# Ranking nanobody mutants against a ComF family protein

A lysine on a loop of the target, a ComF family protein from Limosilactobacillus, offers a binder two kinds of chemistry: a hydrocarbon stem to lean on and a positive tip to pair with. The binder that meets it here is a 123-residue nanobody. All structures and outcomes below are computed predictions, and none has been checked by experiment.

Target sequence: MANCLLCNHSLTKKLTISEIIFPGPIREQVVCDDCFQKFNRYSDKDACQGCGRENDGNLCGDCRRWQQQYGWHLSHYPIFHYNQAMREFMQQYKFQGQYHLRAVFQQSLQKVINQMDYDFLVPIPVTNHTMRTRGFNQVTGLIENVQYTELIKHREKQKVAQSKKDRQSRLKTKQPFFLDKDINLRGRKVLLVDDIYTTGRTLYHAAELCYQNGCKRVQSLSLAR

Starting nanobody: EVKLVESGGGLVQPGGSLRLSCAASGGTFGFYLMGWYRQTPGKQRDLVADITRYGTPDYGDSVKGRFTISRDNTKNTVYLQMNSLKPEDTAVYYCARIWWLLIRGKTEEYYYWGQGTQVTVSS

Folding the sequences together gives this model.
Amino acid sequence: MANCLLCNHSLTKKLTISEIIFPGPIREQVVCDDCFQKFNRYSDKDACQGCGRENDGNLCGDCRRWQQQYGWHLSHYPIFHYNQAMREFMQQYKFQGQYHLRAVFQQSLQKVINQMDYDFLVPIPVTNHTMRTRGFNQVTGLIENVQYTELIKHREKQKVAQSKKDRQSRLKTKQPFFLDKDINLRGRKVLLVDDIYTTGRTLYHAAELCYQNGCKRVQSLSLAR
Amino acid sequence: EVKLVESGGGLVQPGGSLRLSCAASGGTFGFYLMGWYRQTPGKQRDLVADITRYGTPDYGDSVKGRFTISRDNTKNTVYLQMNSLKPEDTAVYYCARIWWLLIRGKTEEYYYWGQGTQVTVSS
Repeated sequence: MANCLLCNHSLTKKLTISEIIFPGPIREQVVCDDCFQKFNRYSDKDACQGCGRENDGNLCGDCRRWQQQYGWHLSHYPIFHYNQAMREFMQQYKFQGQYHLRAVFQQSLQKVINQMDYDFLVPIPVTNHTMRTRGFNQVTGLIENVQYTELIKHREKQKVAQSKKDRQSRLKTKQPFFLDKDINLRGRKVLLVDDIYTTGRTLYHAAELCYQNGCKRVQSLSLAR
Repeated sequence: EVKLVESGGGLVQPGGSLRLSCAASGGTFGFYLMGWYRQTPGKQRDLVADITRYGTPDYGDSVKGRFTISRDNTKNTVYLQMNSLKPEDTAVYYCARIWWLLIRGKTEEYYYWGQGTQVTVSS
């Protein structure tokens, strides 16, 4: 493939001196530098201990509220800011169903994931409704080049035509996920992966499920926040 | 800051029982991985038992079946019930709170220790 997945201009693969001198796999470039530099990576400087937002390095107010609710907070790493370029990417990939765009970030996620310590890499599932309408899980597409385990499944939602008040109360308190496989999480380290971190609600539900099933440590990462 | 207050140590006969308690306070309250470790002179601290935030225990091989770890998350307290005590159980027992931070994509694991409580099993 010789064209940028985002702008369709021709690509020229620039080899490093190491790649020329030392035989080994040459990683295929799928996005030109001009397009990729529009995505803004989180800095390595001070970040919230819970959600990873840039701050003074303390637990932010949103994560303090989560900690009050659960008694613990997430340990989360966002890779890219959810800027305009990322929003446009997600519109094409996730909402317009352009599955080939999954390759844009696969190397970025693989590099981060390969440095992290875990027993299971676990993607956040989509609902059965989303699978029927969109046709794929956007998270597994982004990590298809890394070994992962689909431990977590989304429950089928009950009909929402009942009481609005009752439905809202049940949704706030109910766990939307369940473990699909008979895998023993006792003493295990889980790394959860999602595409976008917004409030953290999805990841807190998934982490709670893992902890309730004996998991010793849960951490998470997202493509964007 | 986290503060761990241990109690329940002492002298006991072989075959006897003791119950250790560890109350956690200070800093950010929460349900963390908690554990008991023990140390004899000249040796490193060895895991006796730990317990996850939702109550899943794990035990060292030498105490499995004799010791029981439990926690009360409403009181931030961890207990170690020690039954069928043996002379080799003699050690200083330390309570630990274990947590981790994800710093620049890398996990940093931290232990906060209590002061320790002596358990002596002798005739």

Numbering runs sequentially along each chain and follows no antibody scheme. At the start, the binder's Leu33 lies against that lysine, Lys216, and its Asp50 forms a salt bridge to it. Among the binder's three loops, CDR1 reaches target Gln67 and Gly71, CDR2 meets target Trp72, Arg186 and Tyr211, and CDR3 covers the strands around target Tyr77 and Gln219. Each mutant is made from the template, the best design so far, and compared with it.

## L33D, D50Y and L102I

What happens when L33D in CDR1, D50Y in CDR2 and L102I in CDR3 are combined?

The mutant is predicted to bind far worse. In the template, Leu33 and Asp50 hold target Lys216, while Leu102 sits against target His76, Tyr77, Met116 and Gln219. The mutant has no reliable pose, so its contacts are unknown. Replacing the lysine's nonpolar neighbour and its salt-bridge partner is a plausible cause, though no mutation is tested separately.

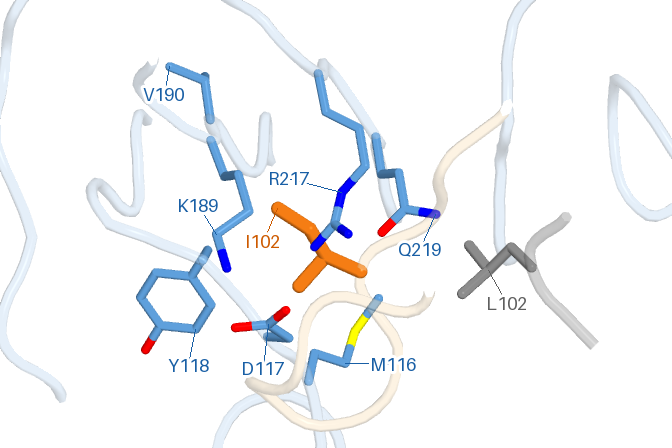
L102I on the template's pose, with the old side chain gray, the new one orange and target residues, including Met116 and Gln219, blue. In every panel, a dashed line is a polar contact in that particular model; the text follows the consensus of the predictions, so the two can differ.

## F31Y, R53K and D58E

How does the template respond to F31Y in CDR1 with R53K and D58E in CDR2?

Predicted binding is much worse, and the nanobody cannot be placed with confidence. Binder Phe31 originally rests on target Gly71 and shares a backbone hydrogen bond with it. Binder Arg53 lies against target Trp72 and Tyr211, and binder Asp58 only grazes target Arg186 and Lys216. Every charge is preserved, which suggests that shape or hydrogen bonding matters at one or more of these positions.

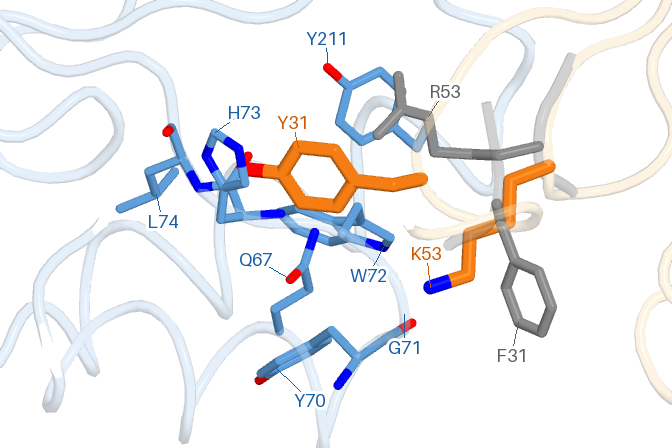
F31Y and R53K on the template's pose, near target Gly71, Trp72 and Tyr211.

## F29L, Y54Q and T107S

What follows from F29L in CDR1, Y54Q in CDR2 and T107S in CDR3?

Together they give a mutant predicted to bind far worse, with no trustworthy pose. The template's Phe29 hardly reaches target Gly71, but its Tyr54 hydrogen-bonds to target Trp72 and presses against Tyr211 and Gln212. Binder Thr107 touches target Arg217 and hydrogen-bonds to Gln219. Glutamine and serine can still make hydrogen bonds, so the missing ring or methyl group may be the cost.

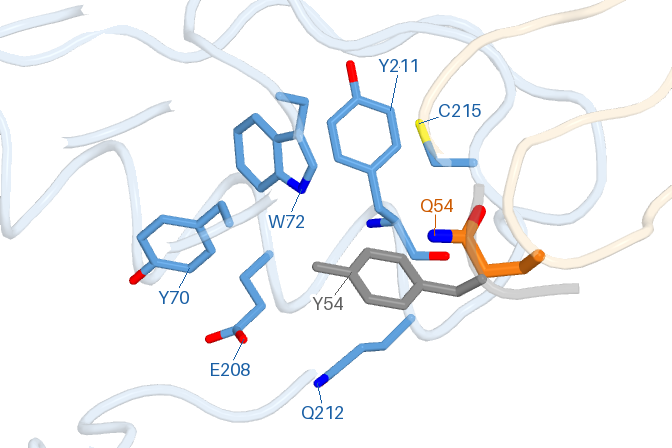
Y54Q beside target Trp72, Tyr211 and Gln212.

## R53Y

What does the single CDR2 mutation R53Y do?

It makes predicted binding far worse and leaves the pose uncertain. Arginine carries a flat, positive group on a flexible stem, which suits aromatic neighbours such as target Trp72 and Tyr211. Tyrosine is also flat, but probably cannot make up for the lost charge and flexibility.

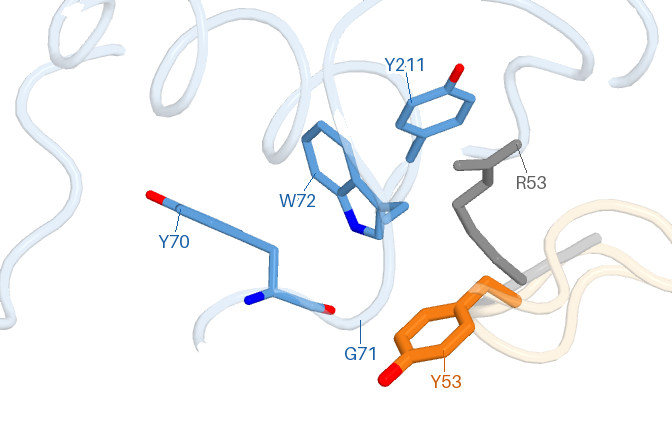
R53Y overlaid on the template, with target Tyr70, Gly71, Trp72 and Tyr211.

## D58Q

How does the nanobody fare with D58Q in CDR2?

It is predicted to bind much worse, and no dependable pose emerges. Binder Asp58 makes only marginal contact with target Arg186 and Lys216, too little to explain so large a change. Both are positive, however, so a neutral glutamine may give up a longer-range attraction.

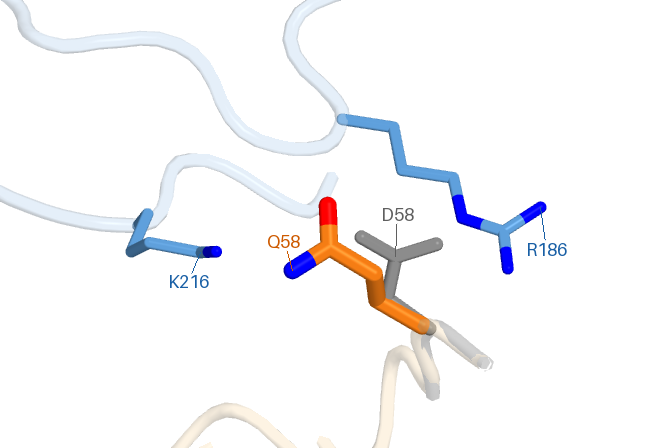
D58Q on the template's pose, near target Arg186 and Lys216.

## L101Q

What changes when L101Q puts a polar side chain into CDR3?

Predicted binding stays about the same, and the template is kept. Binder Gln101 leans on target Gln49 as the leucine does, although the hydrogen bond from binder Tyr32 to target Gln67 disappears. The contact with Gln49 apparently does not require a hydrophobic side chain.

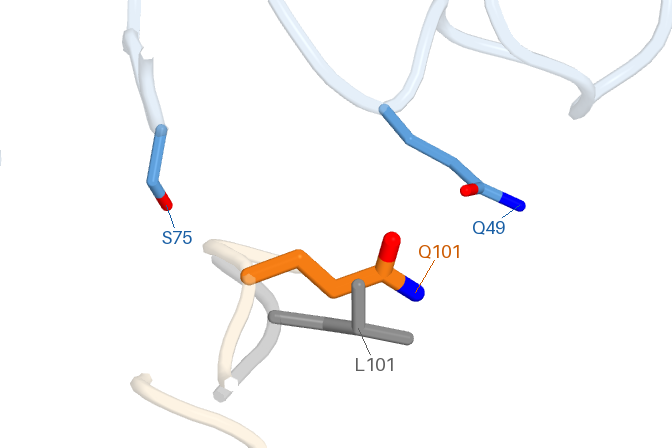
L101Q beside target Gln49 and Ser75.

## F31S, Y54L and T107L

Where does a mutant with F31S in CDR1, Y54L in CDR2 and T107L in CDR3 rank?

Its predicted binding is far worse than the template's, and its placement is unresolved. Serine removes the ring that rests on target Gly71, and the leucines lack the hydroxyls with which binder Tyr54 and Thr107 can bond to target Trp72 and Gln219. Any of these losses could contribute.

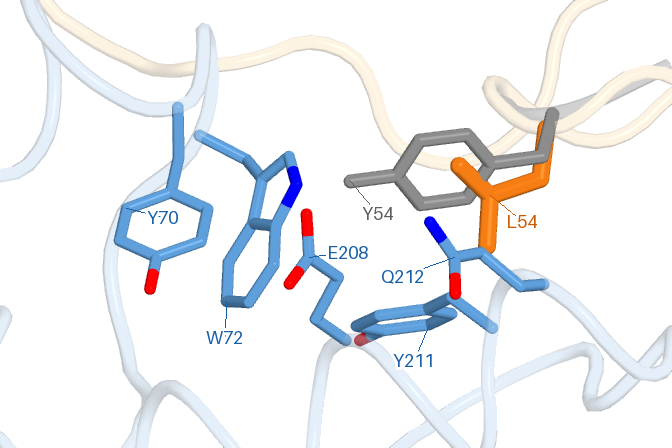
Y54L overlaid on the template, with target Trp72, Tyr211 and Gln212.

## D58W

What is the effect of D58W in CDR2?

The mutant is predicted to bind far worse, with no pose firm enough to read contacts from. Tryptophan might crowd target Arg186 and Lys216, but the smaller glutamine also fares badly. Loss of the negative charge is an explanation that fits both single mutations.

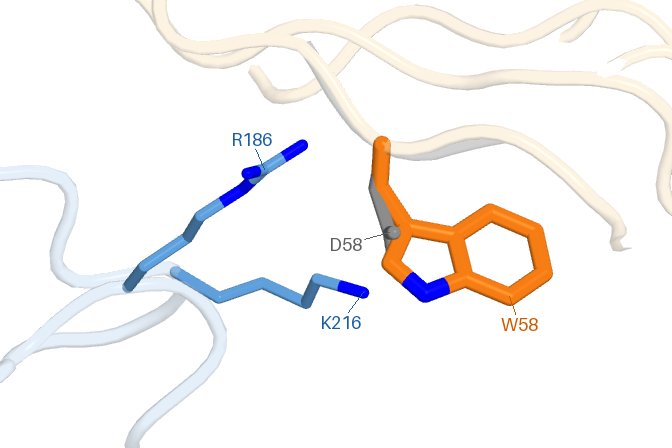
D58W on the template's pose, near target Arg186 and Lys216.

## R53K

What does R53K in CDR2 do by itself?

Much worse binding is predicted, again without a reliable pose. Lysine keeps the charge and tyrosine keeps a flat surface, yet neither substitutes for binder Arg53. The patch at target Trp72 and Tyr211 seems to favor arginine's combination of charge, shape and hydrogen-bond donors. This mutation could suffice to explain the earlier triple mutant containing it, without showing that F31Y or D58E is harmless.

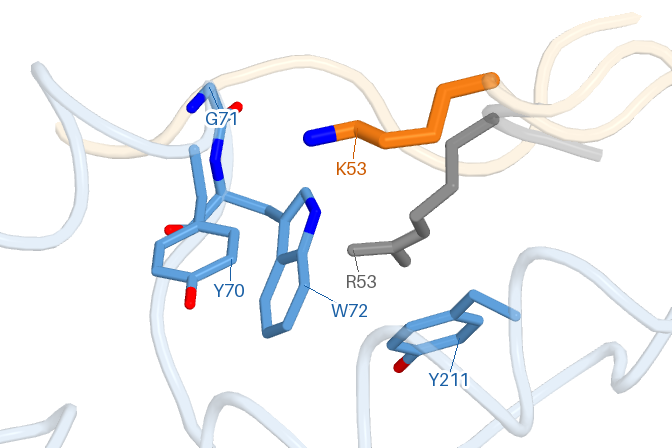
R53K overlaid on the template, with target Tyr70, Gly71, Trp72 and Tyr211.

## G30I

What comes of adding a side chain to CDR1 with G30I?

This mutant is predicted to bind better and becomes the template. Binder Gly30 scarcely meets target Gly71, whereas isoleucine settles against it. A target glycine leaves its backbone accessible, and covering it with a nonpolar group may supply the gain. That gain comes despite the loss of binder Tyr32's hydrogen bond to target Gln67 and binder Trp100's contact with target Lys216.

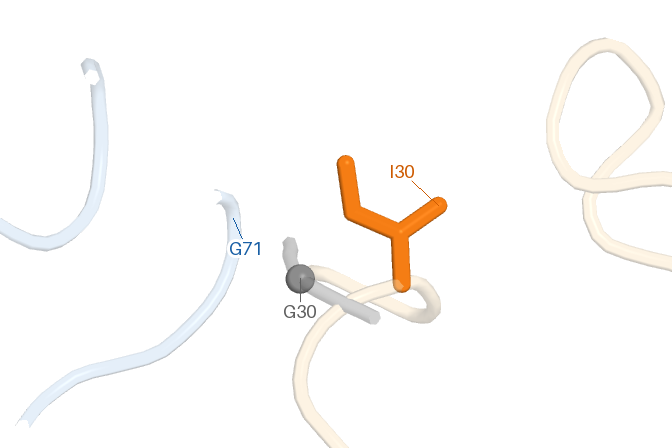
G30I beside target Gly71.

## T28I

How does T28I, also in CDR1, affect the new template?

Predicted binding is better, so T28I is carried forward with G30I. Binder Thr28 only brushes target Gln67, and Ile28 does little more with Gln67 and Gln68, so direct contacts do not explain the result. Binder Arg53 gains a contact with target Gly71, which may reflect a small shift in how the loops sit.

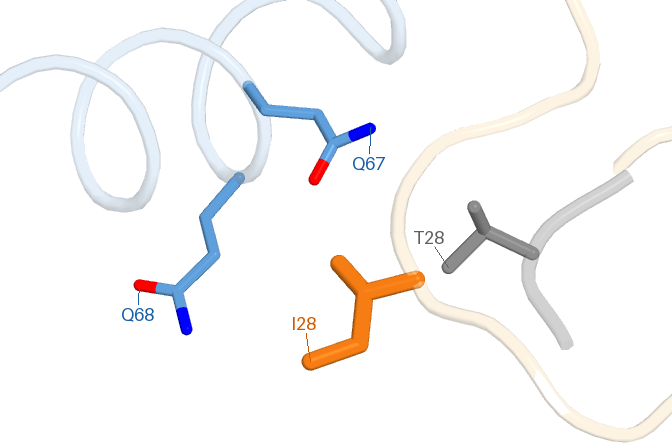
T28I beside target Gln67 and Gln68.

## I28N, T56H and L101Y

What results from I28N in CDR1, T56H in CDR2 and L101Y in CDR3?

The combination is predicted to bind far worse and yields no credible pose. It removes the favorable binder Ile28 and introduces rings where binder Thr56 fits against target Arg186 and Gly214 and binder Leu101 meets target Gln49. Crowding is possible, but the three effects cannot be separated.

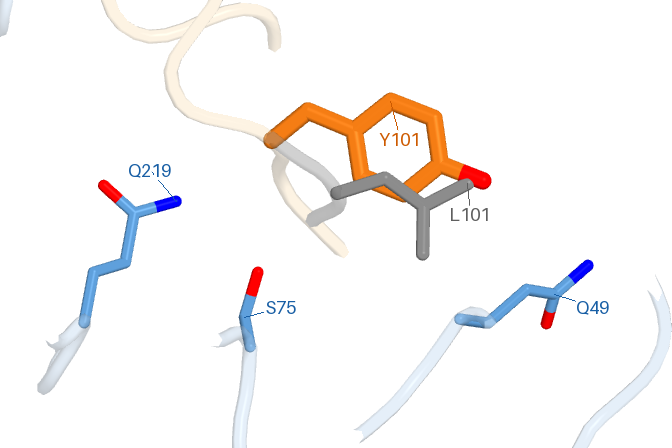
L101Y on the template's pose, near target Gln49, Ser75 and Gln219.

## P57T, L101T and L102I

How does P57T in CDR2, joined by L101T and L102I in CDR3, compare with the template?

The mutant is predicted to bind far better, and all three mutations enter the template. Binder position 101 trades its contact with target Gln49 for a hydrogen bond from its backbone to target Gln219. Binder Ile102 keeps leucine's contacts with target His76, Tyr77, Met116 and Gln219, but drops a backbone hydrogen bond to target Ser75 present in the preceding template. Binder position 57 loses its backbone bond to target Arg186.

Elsewhere, binder Trp100 and Thr107 gain hydrogen bonds to the backbones of target Val218 and Asp117, respectively. Binder Lys106 now touches target Gln115, while binder Thr107 leaves target Arg217. Threonine and isoleucine branch close to the backbone and favor extended conformations, so they may help CDR3 align with the target's strand. No single mutation can take the credit, although L102I, also part of the first mutant, is evidently acceptable in this company.

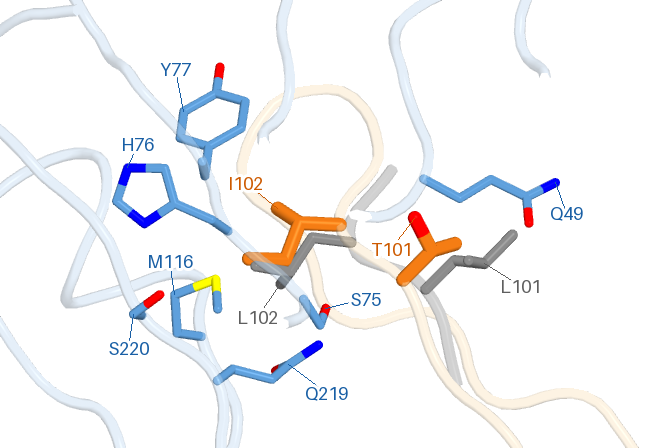
L101T and L102I among target Gln49, His76, Tyr77, Met116 and Gln219.

## I102Y

What happens when I102Y places an aromatic ring in CDR3?

Predicted binding becomes far worse, with no convincing pose, and the template stands. Binder Ile102 nestles among target His76, Tyr77, Met116 and Gln219. That space accommodates leucine or isoleucine, and tyrosine is probably too large or too polar at its tip.

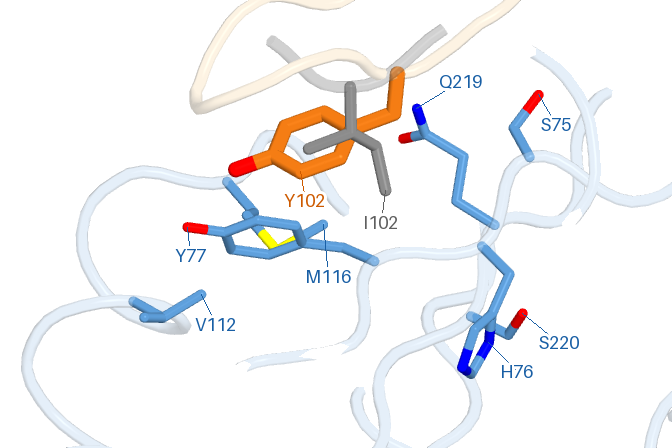
I102Y among target His76, Tyr77, Val112, Met116 and Gln219.

## What this target wants from a binder

The highest-ranked design carries T28I, G30I, P57T, L101T and L102I. It has a confidently modelled interface and is predicted to bind far better than the start.

Final sequence: EVKLVESGGGLVQPGGSLRLSCAASGGIFIFYLMGWYRQTPGKQRDLVADITRYGTTDYGDSVKGRFTISRDNTKNTVYLQMNSLKPEDTAVYYCARIWWTIIRGKTEEYYYWGQGTQVTVSS

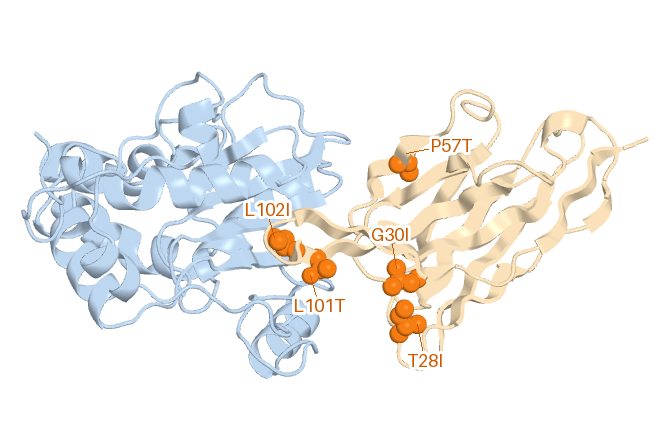
The whole final complex, with the target pale blue, the binder pale orange and the side chains that differ from the start as orange spheres.

The predictions favor surrounding target Lys216 with both packing surface and negative charge. In the final design, binder Tyr32 and Leu33 lie against it, while binder Asp50 and Asp58 form salt bridges to it. Near target Tyr70, Gly71 and Trp72, they favor binder Arg53, which ends up bonded to the Tyr70 backbone and resting on Gly71. Binder Tyr54 supplies a ring and a hydroxyl for target Tyr211 and Trp72, though it is only ever mutated alongside other residues. In CDR1, isoleucine is preferred at positions 28 and 30.

In CDR3, the favored arrangement has compact, branched residues at 101 and 102, with hydrogen bonds from binder Trp100, Thr101 and Thr107 to target Val218, Gln219 and Asp117. Binder residues 104 to 106 engage target Gln115, and binder Glu109 pairs with target Arg217.

The clearest things to avoid in the binder are lysine or tyrosine at 53, glutamine or tryptophan at 58, and tyrosine at 102, since each alone makes predicted binding far worse.